# Tuning a nanobody against a bacterial NIPSNAP family protein

The surface this nanobody covered on its target, a bacterial NIPSNAP family protein, consisted mainly of two helices and a neighboring strand. The binder reached it through CDR2, a long CDR3 and a little of its framework. Every structure and outcome here reflects what a prediction model made of the interface, and none was measured in a lab.

Target sequence: MVTCYLKYVIDPYKLNEFEEYGKMWIRLVNKLGGTHQGYFLPHEGANNIAYALFTFPSLAAYEEYRVKMALDAECQEAYKFAEETKCILSYERSFMRPIFE

Starting nanobody: QVQLVESGGGLVQAGGSLRLSCAASGRIDDDYAVGWFRQAQGKEREFVATIILLRGLTYYTNSVKGRFTISRDDATNTVYLQMNSLKPEDTAIYYCAAFDIGFHRISPSGRVKFYWGQGTQVTVSS

Predicted starting complex, target first:
Amino acid sequence: MVTCYLKYVIDPYKLNEFEEYGKMWIRLVNKLGGTHQGYFLPHEGANNIAYALFTFPSLAAYEEYRVKMALDAECQEAYKFAEETKCILSYERSFMRPIFE
Amino acid sequence: QVQLVESGGGLVQAGGSLRLSCAASGRIDDDYAVGWFRQAQGKEREFVATIILLRGLTYYTNSVKGRFTISRDDATNTVYLQMNSLKPEDTAIYYCAAFDIGFHRISPSGRVKFYWGQGTQVTVSS
Repeated sequence: MVTCYLKYVIDPYKLNEFEEYGKMWIRLVNKLGGTHQGYFLPHEGANNIAYALFTFPSLAAYEEYRVKMALDAECQEAYKFAEETKCILSYERSFMRPIFE
Repeated sequence: QVQLVESGGGLVQAGGSLRLSCAASGRIDDDYAVGWFRQAQGKEREFVATIILLRGLTYYTNSVKGRFTISRDDATNTVYLQMNSLKPEDTAIYYCAAFDIGFHRISPSGRVKFYWGQGTQVTVSS
């Protein structure tokens, strides 16, 4: 199992747009074979940092997901939404080994 | 900077075969997938097949599984689409595309960038 860990730097004036973006991807990741573990938006602390976590059985499964995502029309709409709103300023993606129990 | 040149299109009778070639120039590294897309007249461009360059993993749309095979020749940096048991509904312009499926992105949104060839016509007559 591998967990994709995303740290986003967002525009704090566009938190509502970023929340919509996150809701799209929760559904889209689950649709395309991942297990989404949620988006985590600012509450107390930095007002412009958000996180997302989702898990795949392997890096190979993640590569297949990337192909499916690149070809999916709803994913392209979600990317277009982010590009038009400019709610995301930057991001960092890391892959981590999850432990349970 | 990736440049793609398709070849091998043409006219063929139903049940026949064709092999399309996509020659790539410029830098295509192991972070890329290369695939084939097609566009029938009056329809949207649709995915046909792709190969992930690092691992050679392949993915096909359902309507071509068992009939089409995508492969790569590492020595010539060429991707092939072998199309067997062709049907009239396979008639389309076939485009080669390269797209970055690696763990890096060039846009803040993370959208995958596509590089397209000019296309090659495949016509299947009954």

Numbering runs sequentially along each chain, not by an antibody scheme. Mutated residues always belong to the binder, and each candidate was made from the running best and compared with it.

## CDR3 and the target's helices

The first candidate was S109N/G110R, in CDR3. S109 had rested against the target's E83 and hydrogen-bonded to it, while G110 only grazed the target's Y79 and Y91. The pair was predicted to leave the binder about as sticky as before, and it was not kept. N109 lay against the target's I88 instead, and R110 formed no salt bridge with nearby E83. This looked like an even trade of contacts.

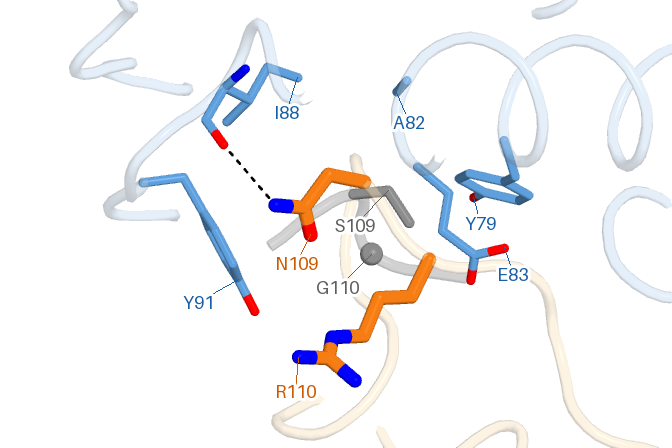
S109N/G110R near the target's Y79, E83, I88 and Y91, with old side chains gray, new ones orange and target residues blue. The close-ups each come from a single predicted structure, whose polar contacts are dashed; the description keeps to bonds found in a majority of the models.

Next came G102A/R105Y/P108E/V112L, all in CDR3. The backbone of G102 had hydrogen-bonded to the target's R66, with R105 close to that same positive charge. P108 had brushed the target's I88, L89 and Y91, and V112 sat on its A70. This form was predicted to grip less tightly and was dropped. The model could not place it reliably, so there were no contacts to show which mutation did the harm.

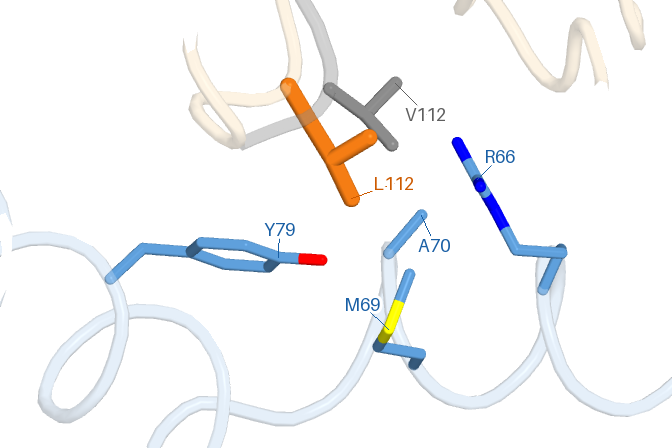
V112L with the target's R66, M69, A70 and Y79.

I52T/F103S/I106R/V112T spanned both loops. In CDR2, I52 had leaned on the target's E63 and V67. In CDR3, F103 lay against the target's Y62 and F95 with a backbone hydrogen bond to R93, I106 had no lasting partner, and V112 sat on A70. The set raised predicted binding and became the running best.

T52 now hydrogen-bonded to E63, and T112 bonded to the target's Q76 while staying on A70. S103 kept the phenylalanine's partners, and R106 found none. Threonine is branched like isoleucine and valine but carries a hydroxyl, which plausibly suited these polar neighbors, although no mutation was tested alone.

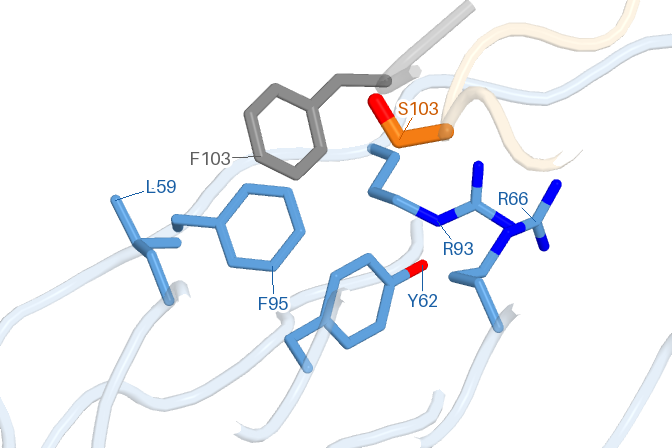
F103S with the target's L59, Y62, R66, R93 and F95.

## Around the target's E63 and E83

L57S changed a CDR2 leucine that had rested on the target's E63. Relative to the running best, the modelled interaction was neither stronger nor weaker, so leucine stayed. S57 hydrogen-bonded to E63, but the binder's R55 lost its salt bridge to that glutamate. The gain and loss may have cancelled.

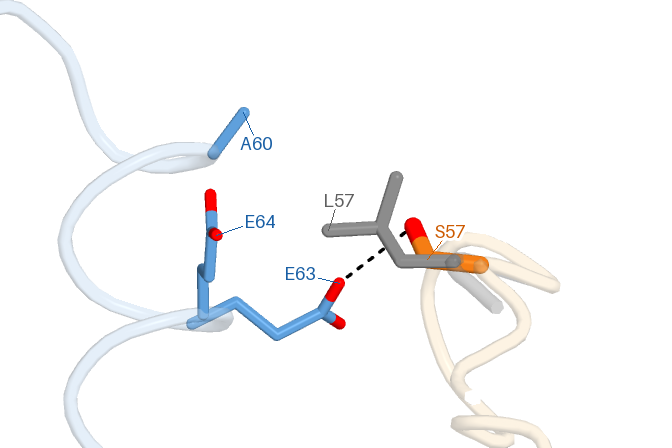
L57S with the target's A60, E63 and E64.

R111Q replaced a CDR3 arginine that had lain along the target's Y79 and K80 and formed a salt bridge with E83. It rendered the binder less sticky in the prediction and was rejected. Q111 still touched Y79 and E83, but the salt bridge was gone, and the binder's S103 came off the target's F95. A neutral amide cannot supply that charge pairing, which probably accounted for the drop.

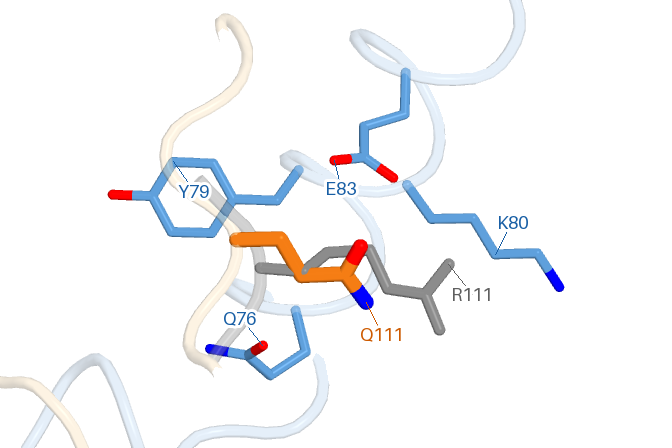
R111Q with the target's Q76, Y79, K80 and E83.

S107D put a negative charge at a CDR3 position with no consistent target contact. This form was expected to grip about as tightly and was not adopted. D107 only skimmed the target's Y91, so the carboxylate apparently had little to gain or disturb.

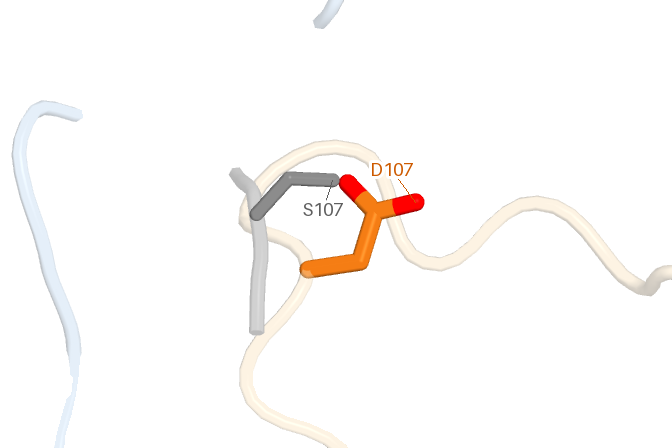
S107D, with no target residue close enough to be drawn.

L57A shortened the leucine resting on the target's E63. It kept predicted binding steady, and the running best was unchanged. A57 hardly reached E63, and the binder's R55 lost touch with the target's L59. Together with the serine result, this suggested that leucine's bulk contributed little.

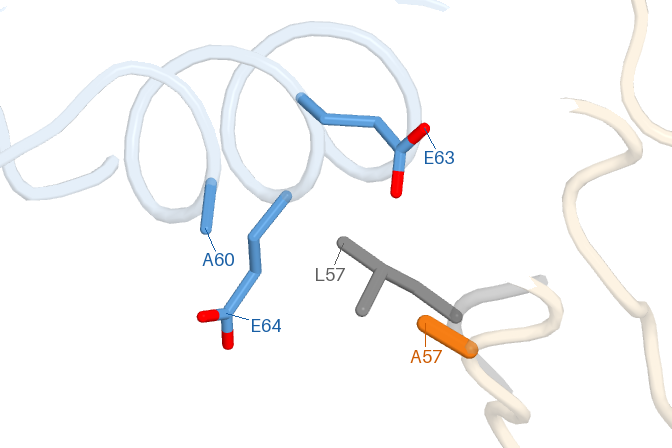
L57A with the target's A60, E63 and E64.

L57P/F99Y/G102S/R111W touched both loops. L57 had contacted the target's E63, F99 covered A70 and L71, G102 bonded to R66 through its backbone, and R111 paired with E83 beside Y79 and K80. The computed interaction was far weaker than the running best's, and the candidate was discarded. No trustworthy complex emerged. Losing the arginine had already hurt by itself, but proline's rigidity, the added hydroxyl at 99 or a side chain at 102 could also have contributed.

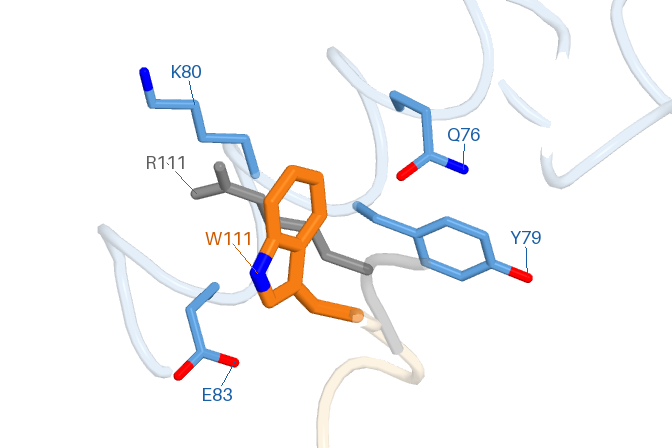
R111W with the target's Q76, Y79, K80 and E83.

In L54F/L57H/P108L/F114L, only L57 had been well engaged, against the target's E63. L54 had grazed E63, F114 had grazed A70, and P108 had no regular partner. The set was predicted to make the binder less sticky and was not kept.

H57 bonded to E63 and touched the target's A60, and L108 settled on L89 and S90. However, F54 made no lasting contact, L114 only brushed L71, and the binder's R55 and R105 came off the target's A60 and Y91, respectively. The new contacts seemingly failed to make up for the disturbance elsewhere.

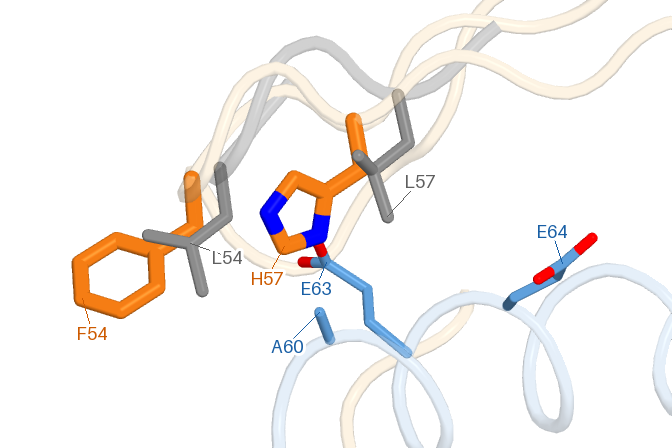
L57H and L54F with the target's A60, E63 and E64.

## From CDR2 to the target's strand

Y59K replaced a CDR2 tyrosine that had hydrogen-bonded to the target's E64 and lain against E64 and K68. The lysine form was predicted to grip more tightly and became the running best. K59 rested on the target's L71, a residue that the framework's F37 and F47 had contacted from the start. It formed no salt bridge, so its flexible hydrocarbon stem may have mattered more than its charge, though the contacts did not fully explain the gain.

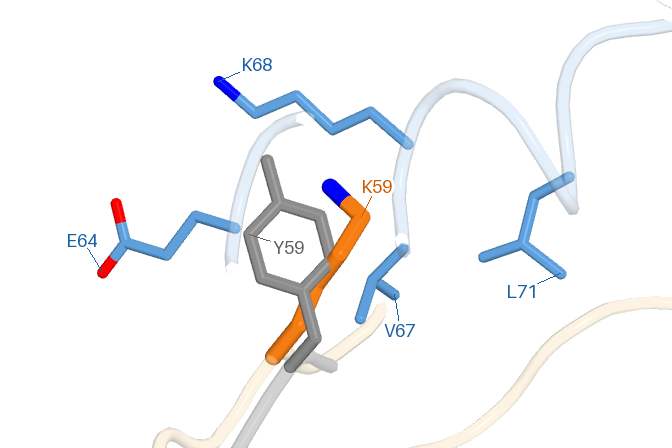
Y59K with the target's E64, V67, K68 and L71.

R55N/R111Q changed an arginine in each loop. R55 had stretched over the target's L59, A60 and E63 and formed a salt bridge with E63, while R111 paired with E83 close to the positive K80. The pair lowered predicted binding sharply and was rejected. The model found no dependable placement. Since R111Q alone had cost less, albeit in an earlier design, removing the salt bridges on both helices probably compounded the damage.

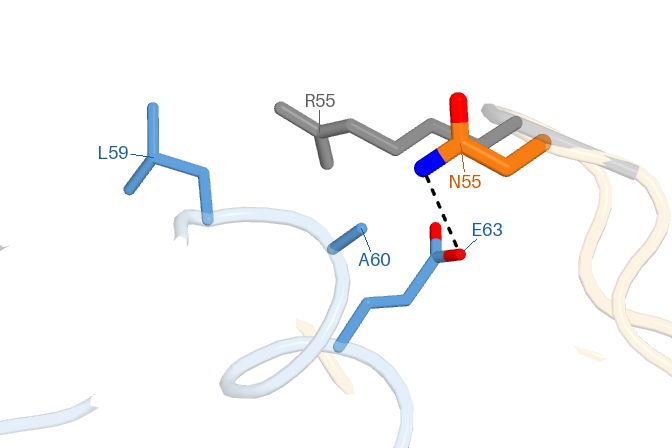
R55N with the target's L59, A60 and E63.

The next candidate was L54R/I101D/H104D/S109Y. I101 had lain on the target's R66 and V67 with a backbone bond to R66, and S109 rested on E83. L54 and H104 had only skimmed E63 and R93, respectively. Relative to the running best, the modelled interaction was much weaker, and the set was dropped. With no credible structure to inspect, the cause stayed open. Putting a carboxylate against nonpolar V67 was one possibility.

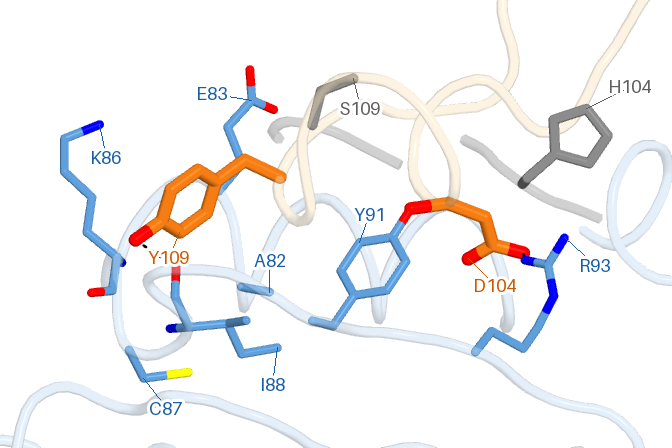
S109Y and H104D with the target's E83, I88, Y91 and R93.

S107G/S109P altered the middle of CDR3, where S107 had brushed the target's Y91 and S109 sat against E83. It rendered the binder stickier in the prediction and was carried forward.

P109 nestled among the target's Y79, I88 and Y91, while G107 lay lightly along the strand. The binder's R106 gained a salt bridge with the target's E92, R111 settled against Q76 and Y79, and R105 no longer crowded the like-charged R66. Proline's nonpolar ring suits such an aromatic patch, and glycine may have let the loop adjust, but their contributions were not separated.

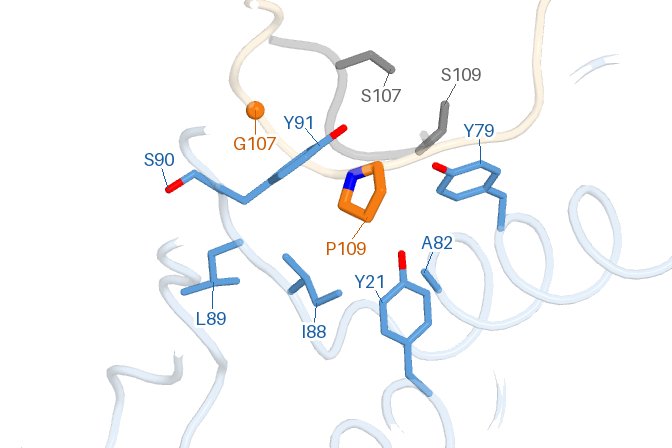
S109P and S107G with the target's Y79, I88, L89 and Y91, the old binder laid onto the new pose.

## The helix faces and the middle of CDR3

K59Y put tyrosine back in place of the lysine resting on the target's L71. This form was expected to grip less tightly, so lysine stayed. Y59 lay on the target's E64 and V67 instead, while the binder's L57 lost E64 and F114 lost A70. The reversal agreed with the earlier result and suggested that lysine let the surrounding residues seat better.

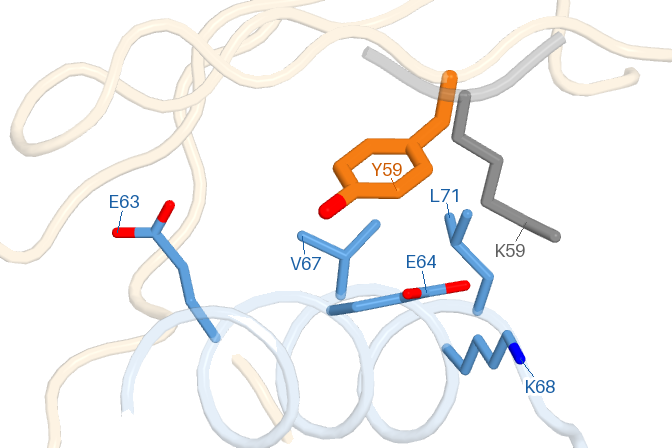
K59Y with the target's E63, E64, V67, K68 and L71.

R55Y/G110F introduced an aromatic ring in each loop. R55 had covered the target's L59, A60 and E63, holding E63 by both a salt bridge and a backbone hydrogen bond. G110 had only grazed Y79 and E83. The pair lowered predicted binding and was not kept.

Y55 retained the arginine's contacts except for the salt bridge, and F110 leaned on E83. The binder's L57 came off E63, and S103 lost the target's R93 and F95. The missing charge was a likely cause, although F110 could not be cleared.

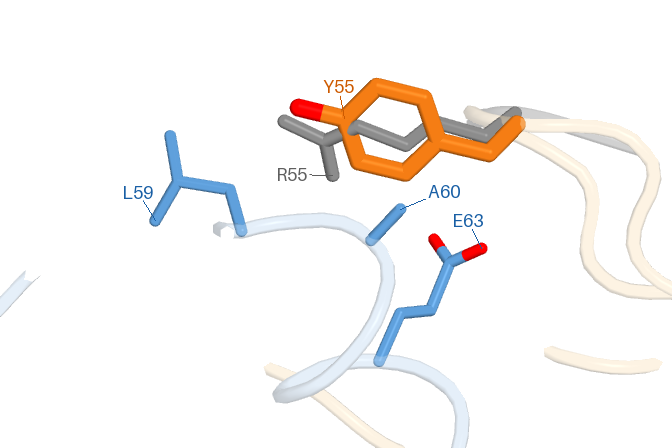
R55Y with the target's L59, A60 and E63.

P108V/G110H changed the residues on either side of P109. P108 had rested on the target's L89, and G110 had skimmed Y79 and E83. Relative to the running best, the computed interaction was stronger, and both mutations were kept.

H110 lay against E83, V108 lightly touched the target from I88 to Y91, and P109 now also reached the target's Y21, although S103 lost its backbone bond to R93. The pair may have seated the proline more snugly. Contact with E83 was probably not the whole explanation, since F110 had made it too.

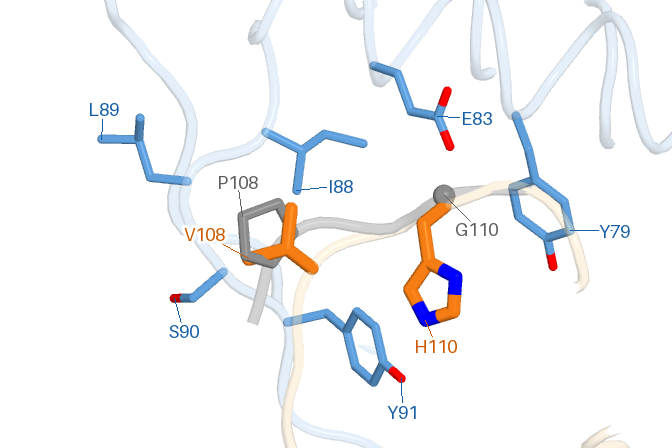
P108V/G110H with the target's Y79, E83, I88, L89 and Y91.

## What this target wants from a binder

That last candidate was the best overall, with a confidently modelled interface and far stronger predicted binding than the start. It carried I52T/Y59K/F103S/I106R/S107G/P108V/S109P/G110H/V112T.

Final nanobody: QVQLVESGGGLVQAGGSLRLSCAASGRIDDDYAVGWFRQAQGKEREFVATITLLRGLTKYTNSVKGRFTISRDDATNTVYLQMNSLKPEDTAIYYCAAFDIGSHRRGVPHRTKFYWGQGTQVTVSS

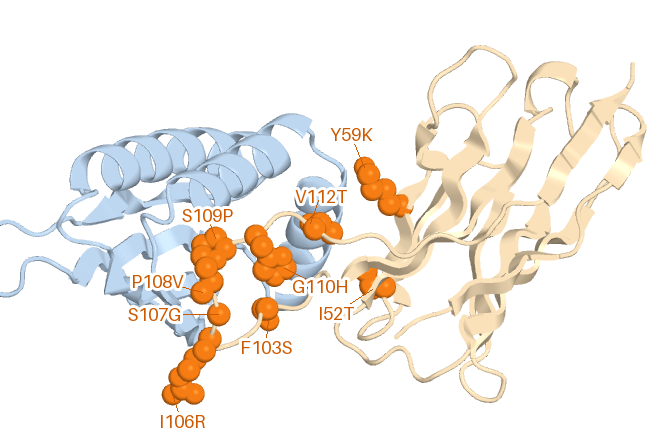
The final complex, with the target pale blue, the binder pale orange and side chains that differ from the start as orange spheres.

The predictions favored arginines at binder positions 55 and 111, paired with the target's E63 and E83, with the clearest evidence for R111. They also favored lysine over tyrosine at 59, joining the binder's F37, F47 and F114 around the target's L71, with F99 on neighboring A70.

Other preferences came from combined mutations and were less certain. These included threonines at 52 and 112 for the target's E63 and Q76, and a proline at 109, flanked by valine and histidine, for the patch of Y21, Y79, I88 and Y91. Along the target's strand, the favored design used backbone hydrogen bonds from H104 and R105 to R93 and from G107 to Y91, plus a salt bridge from R106 to E92. Position 57 tolerated small side chains, and 103 did not need an aromatic ring.

The main thing the predictions argued against was neutralizing the arginines at 55 and 111. Every candidate that changed I101 or G102, whose backbones held the target's R66, also fared worse, though always with other mutations present.